Side-chain changes in a minibinder against a bacterial ABM domain-containing protein

The target is a bacterial ABM domain-containing protein, or one domain of it: MTSALIARYHVVPGNAARVEDALRAMAERVKADEPACLIYNANVDPDNENLYCLYEVYTDEDAVAAHRETPHFKEFIESIIVPVLEKRERELYRQVIG

The starting design is a minibinder of 69 residues: SRLESLKAQANGKKREIVMYMQQLRAAKGDKKKSAEIQAKHDKVHAQYMVLLEQFKAEAKKLGVPSPGQ

Co-folded model of the target and the binder:
């Protein structure tokens, strides 16, 4: 079942540029190496420069699990981004109309 | 539990990482001070990454969903 994932990254003030650079590199690697990731969009709240929203769509839940095990996930998300987040939220949905 | 202990330790390291990142911003333009702070940051960051891997391994062993992040 196609899965949609929404993630919100609450970045510690002063770290947004670092996070956005890492997300740009991450997105390039996702598009190159994860054909099962159908959509990978990083967005910033227009009223809060430190709040990023990831909108992601995968072919199935196994692809979501595999995404978390990739070298680029470890390199950019776990190593660079997560340490400078105040909070992160994650919601997973089954896509019923796509 | 071990998951709770690892999470608490990892959160402590995250707070240190944030502190050193703030110090690096404050030391911008002072190369010697920046290098000293960077070295401390890198040590704590490595410790954080070890704790994260231990947390993920323990969560997997217990069959608990790990945010890992």
């Amino acid at each position: 079942m196609t899965s949609a994932l929404i993630a919100r990254y609450h970045v510690v003030p002063g770290n947004a540029a670092r996070v956005e650079d890492a997300l740009r590199a991450m997105a390039e690697r996702v598009k190159a190496d994860e054909p099962a990731c159908l959509i990978y969009n990083a967005n910033v709240d227009p009223d809060n420069e430190n709040l990023y929203c990831l909108y992601e769509v995968y072919t199935d839940e196994d692809a979501v699990a595999a995404h978390r095990e990739t070298p680029h996930f470890k390199e950019f998300i776990e190593s660079i981004i997560v340490p400078v987040l105040e909070k992160r939220e994650r919601e997973l949905y089954r896509q019923v109309i796509g | 539990s071990r998951l709770e202990s690892l999470k608490a330790q990892a959160n402590g390291k995250k707070r240190e990482i944030v502190m050193y990142m703030q110090q690096l911003r404050a030391a911008k333009g002072d190369k010697k001070k920046s290098a000293e702070i960077q070295a401390k940051h890198d040590k704590v960051h490595a410790q954080y990454m070890v704790l994260l891997e231990q947390f993920k391994a323990e969560a997997k062993k217990l069959g608990v969903p790990s945010p890992g992040q």

The site on the target includes a helix carrying Glu78, Ser79 and Val82 and the loop that follows it, Pro83 to Leu85. Nearby lie another loop, Val12 to Asn15, the helical residue Arg18, and a strand carrying Arg88 and Arg90. The binder meets this surface with two helices and a C-terminal tail. Every structure and binding effect described here is predicted by computation rather than measured.

The first design makes the change Lys14→Gln in the binder's first helix and scores below the start, which stays in place. Lysine rests against target Pro83, whereas with glutamine the binder cannot be placed reliably on the target. Glutamine is shorter and neutral, so the loss of reach or of charge may be responsible.

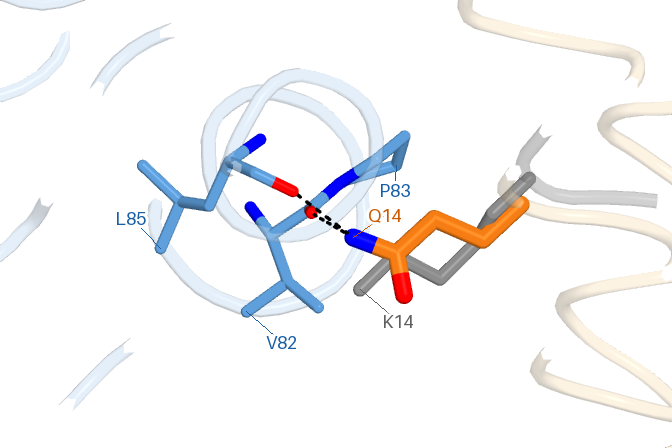
Lys14→Gln, with the old side chain in gray, the new one in orange and target Val82, Pro83 and Leu85 in blue. Only one of the repeated predictions is pictured each time, with dashes for its possible hydrogen bonds; some don't hold up in repeat predictions, and the text doesn't count them.

Pro67→Asp, in the tail, is predicted to be advantageous and is carried forward. Both residues only graze target Arg88, so the contacts do not explain the gain. A negative charge may simply suit a surface rich in arginine.

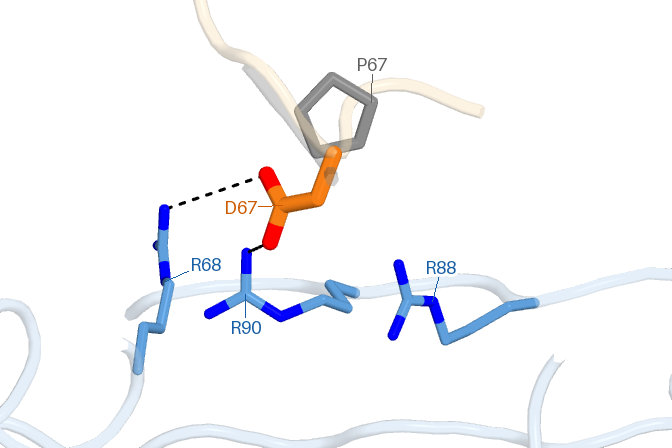
Pro67→Asp, with target Arg68, Arg88 and Arg90.

With Val18→Lys in the first helix, the design scores far below the best design so far. Valine nestles against target Val12 and Val84, and the lysine version has no dependable pose. The likely difficulty is that burying a charge among nonpolar groups strips away its water and offers nothing in return.

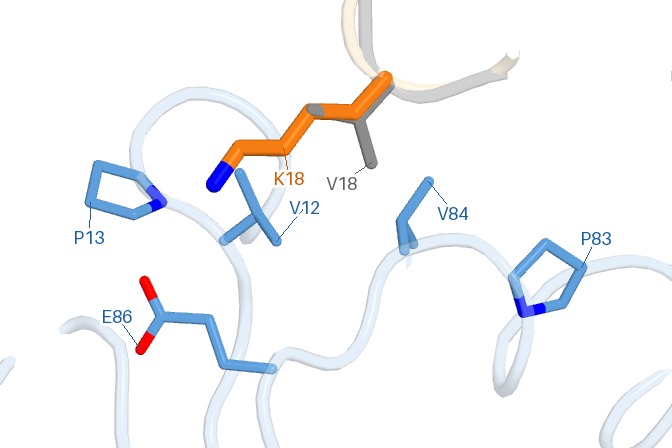
Val18→Lys laid onto the earlier design's pose, with target Val12, Pro83 and Val84.

Tyr48→Phe, in the second helix, is predicted to be strongly advantageous and is kept. Either ring lies against target Pro83, and the only chemical difference is the tyrosine hydroxyl, which may be poorly accommodated at this nonpolar spot. The surroundings shift too: binder Met21 now meets target Val84 and binder Met49 meets target Glu78, while binder Lys56 is no longer close to the like charge of target Lys74. In exchange, binder Lys14 loses a hydrogen bond to the target's Val82 backbone, and binder Arg25 stops leaning on target Gly14.

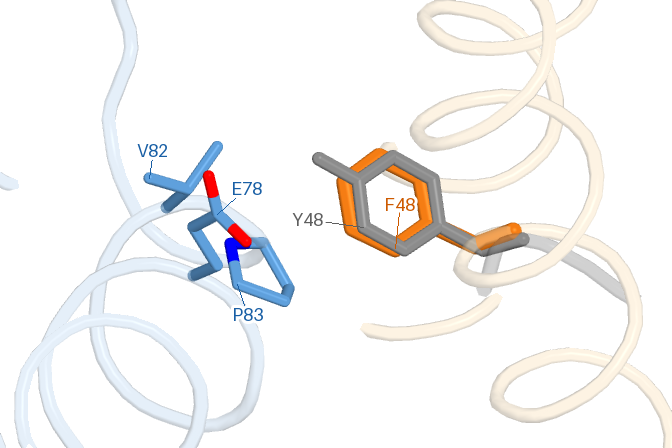
Tyr48→Phe, with target Glu78, Val82 and Pro83.

Back in the first helix, Lys14→Glu is predicted to be severely damaging. In the best design so far, lysine lies along target Pro83 and hydrogen bonds to the backbone of target Leu85. Glutamate leaves the pose uncertain, probably because a carboxylate cannot donate a hydrogen bond to a backbone oxygen.

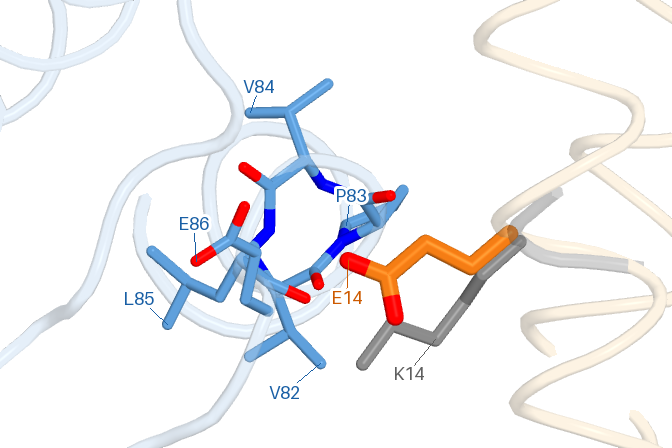
Lys14→Glu laid onto the earlier design's pose, with target Val82 through Glu86.

Met21→Leu, also in the first helix, scores above the best design so far and is adopted. Methionine touches target Arg18 and Val84, while leucine keeps only the contact with Arg18, so added contact is not the explanation. Leucine is less flexible and may give up less freedom on settling into the interface.

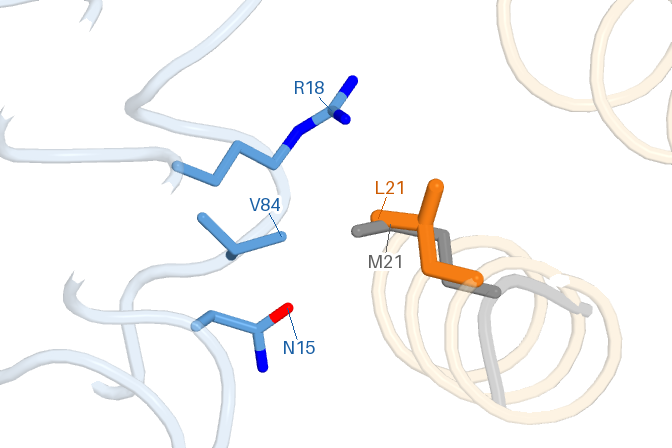
Met21→Leu, with target Asn15, Arg18 and Val84.

One position along, Gln22→Ala is predicted to be tolerated but brings no clear gain, so glutamine stays. Neither side chain has a lasting contact with the target, which fits the indifference. Binder Arg25 picks up a hydrogen bond to the backbone of target Gly14, without evident benefit.

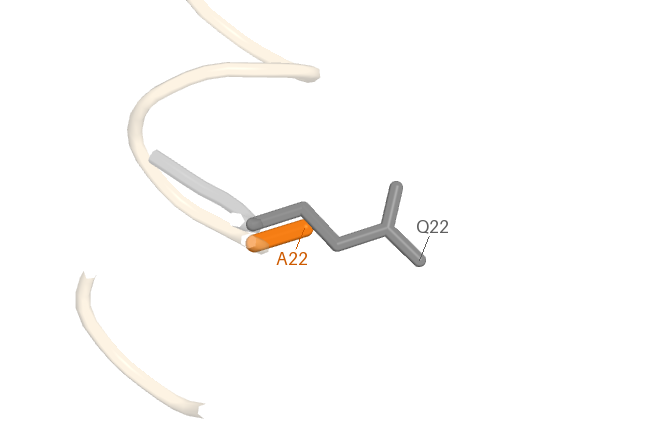
Gln22→Ala, with no target residue near enough to draw.

At the tip of the tail, Gln69→Ile is predicted to be advantageous and is retained. Glutamine only brushes target Arg88, while isoleucine brushes both Arg88 and Val82. Elsewhere, binder His45 loses its packing against target Ser79. A nonpolar residue may suit the neighborhood of target Val82, although such faint contacts are thin evidence.

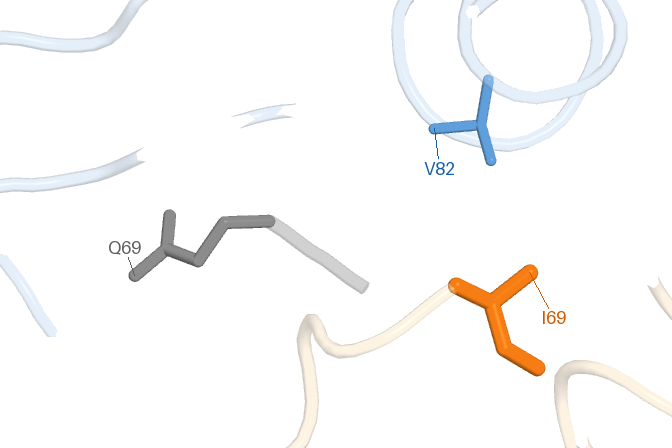
Gln69→Ile, with the old binder laid onto the new pose beside target Val82.

Changing the same residue again, Ile69→Glu, gives a design that scores below its parent, so isoleucine remains. Glutamate loses the light touch on target Val82 and skims target Glu86, Lys87 and Arg88, while binder Asp67 gains a backbone hydrogen bond to target Arg88. Isoleucine thus outperforms both polar residues tried, consistent with a preference for a nonpolar tip.

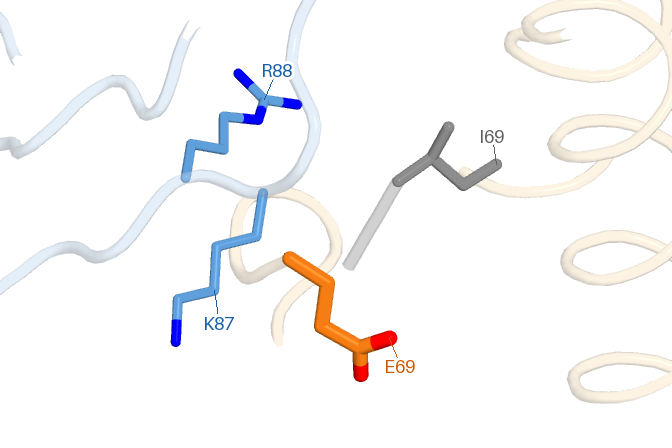
Ile69→Glu, with the old binder laid onto the new pose beside target Lys87 and Arg88.

Asp67→Glu, in the tail, scores about level with the best design so far and is not taken up. By this stage aspartate forms a salt bridge with target Arg90. The longer glutamate keeps it, adds another to target Arg68 and lies against target Arg88 and Arg90, and binder His45 regains its packing on target Ser79. Extra contacts need not improve a design, and here the shared negative charge may be what matters.

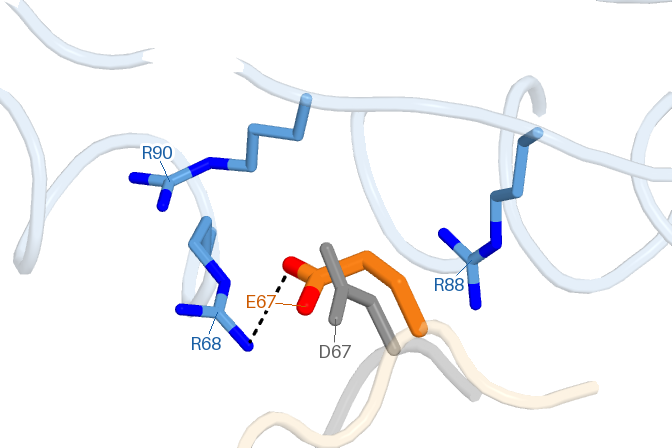
Asp67→Glu, with target Arg68, Arg88 and Arg90.

In the second helix, His45→Thr is predicted to be very damaging. Histidine hydrogen bonds to both the backbone and the side chain of target Ser79, whereas threonine, apparently too short, makes no persistent contact. The first helix is affected as well. Binder Lys14 trades its contact with target Pro83 and its hydrogen bond to target Leu85 for packing against target Val82 and Leu85, binder Val18 loses target Val84, and binder Leu21 gains target Val12. This suggests that histidine helps position the whole binder.

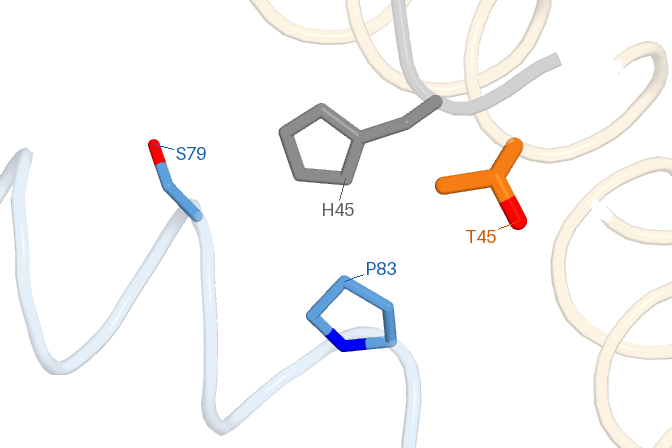
His45→Thr, with target Ser79 and Pro83.

Asp67→Pro returns this tail position to its starting residue and scores below the best design so far. The salt bridge to target Arg90 disappears, leaving a glancing contact with target Arg88. Since aspartate and glutamate perform alike and proline trails them, charge is the likeliest explanation, and aspartate stays.

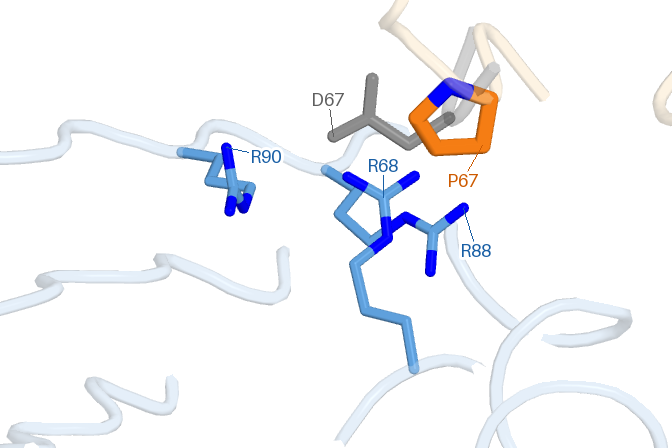
Asp67→Pro, with target Arg68, Arg88 and Arg90.

The charge reversal Arg25→Glu, in the first helix, is predicted to be tolerated, though it is not kept. Arginine hydrogen bonds to target Asn15, and glutamate finds no stable partner. That bond seems to be worth little, as is common where water can take a side chain's place.

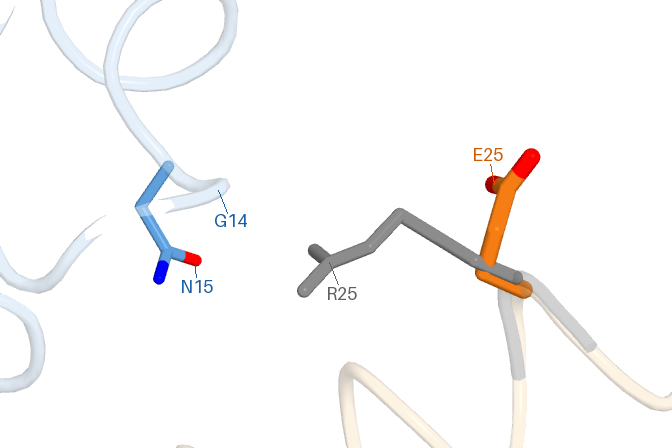
Arg25→Glu, with target Gly14 and Asn15.

Arg25→Lys scores about the same as the best design so far, which keeps its arginine. The hydrogen bond to target Asn15 gives way to one with the backbone of target Gly14. With three side chains performing alike, this position appears to contribute little.

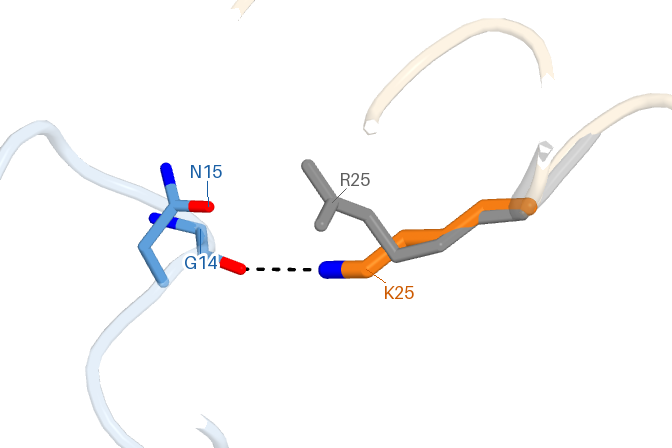
Arg25→Lys, with target Gly14 and Asn15.

Glu53→Asn, in the second helix, is predicted to be neutral and is set aside. Glutamate sits near the like charge of target Glu78, while asparagine has no regular contact. Removing a repulsion might be expected to help, but this one may be weak, perhaps offset by the salt bridge between binder Lys56 and target Glu78.

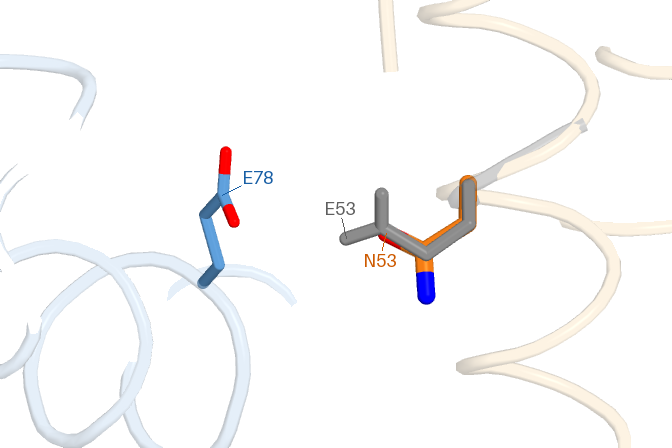
Glu53→Asn, with target Glu78.

At the neighboring position, Leu52→His is predicted to be tolerated, with no clear improvement, so leucine is retained. Both side chains rest against target Glu78. Histidine adds a hydrogen bond to target Arg88, and binder His45 again packs against target Ser79. The new bond may only repay the cost of taking a polar ring out of water.

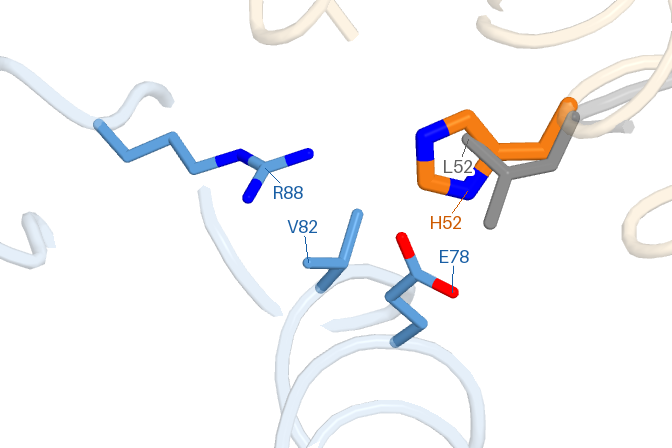
Leu52→His, with target Glu78, Val82 and Arg88.

The design with Lys14→Trp in the first helix scores far below the best design so far. Lysine here hydrogen bonds to the target backbone at Val82 and Leu85 while lying against target Pro83. With tryptophan no trustworthy pose emerges, and its rigid, bulky ring presumably cannot reproduce that arrangement.

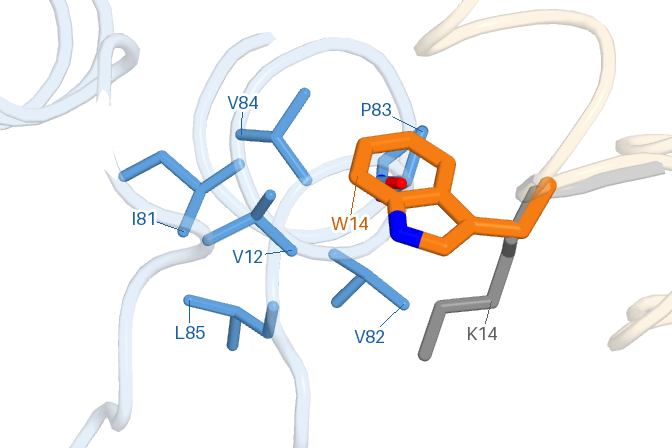
Lys14→Trp laid onto the earlier design's pose, with target Val12 and Ile81 through Leu85.

In the tail, Gly68→Asp is predicted to be tolerated but no better, so glycine stays. Neither residue keeps in contact with the target. A negative charge in the tail seems to help only where it can reach a suitable partner, as it does at binder position 67.

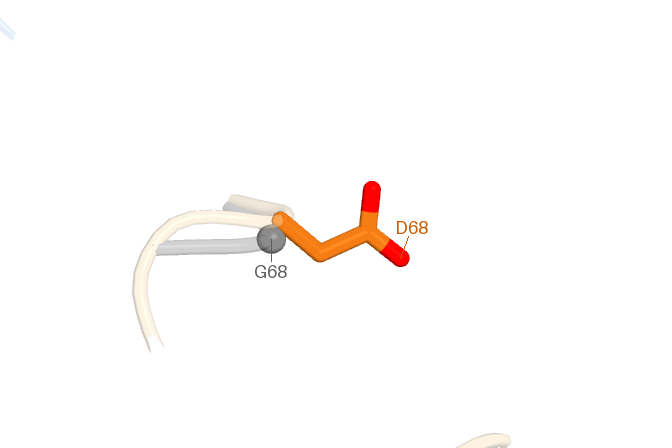
Gly68→Asp, with no target residue close enough to show.

Lys14→Leu, in the first helix, is predicted to be highly damaging, and the binder's placement is again uncertain. Leucine could in principle cover target Pro83, but its side chain cannot replace lysine's hydrogen bonds to target Val82 and Leu85. All the replacements tried here point to a need for lysine's positive tip on a long, slender chain, which suits the backbone oxygens exposed where a helix ends.

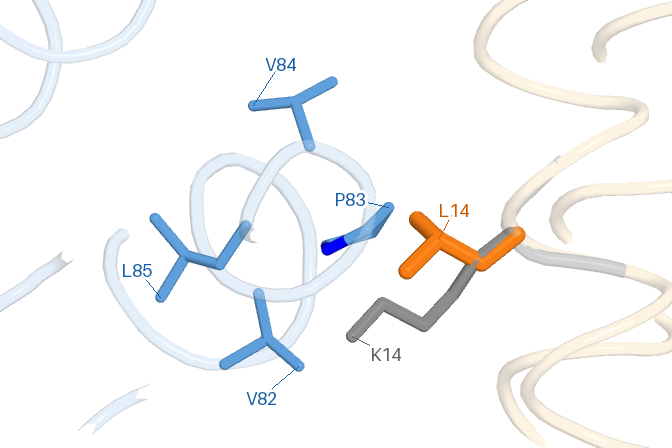
Lys14→Leu laid onto the earlier design's pose, with target Val82 through Leu85.

The best design overall combines Met21→Leu, Tyr48→Phe, Pro67→Asp and Gln69→Ile. It scores far above the start, and its interface is predicted with confidence. Its sequence is: SRLESLKAQANGKKREIVMYLQQLRAAKGDKKKSAEIQAKHDKVHAQFMVLLEQFKAEAKKLGVPSDGI

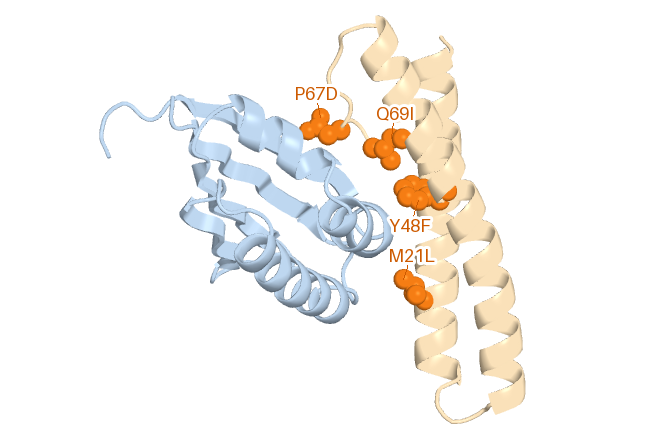
The whole final complex, with the target in pale blue, the binder in pale orange and the side chains that differ from the start as orange spheres.

Against this target, the predictions favor an interface built around target Pro83 and carried by binder positions 14, 18, 45 and 48. They favor lysine at 14 to reach the target backbone at Val82 and Leu85, a compact nonpolar residue at 18 against target Val12 and Val84, histidine at 45 to hydrogen bond with target Ser79, and phenylalanine at 48 against target Pro83. Further predicted gains come from leucine at binder position 21, an acidic residue at 67 facing target Arg90, and isoleucine at 69. Binder positions 22, 25, 52, 53 and 68 accept the alternatives tried. In the binder, the predictions argue against replacing Lys14, burying a charge at 18, shortening the side chain at 45 or adding a hydroxyl to the ring at 48.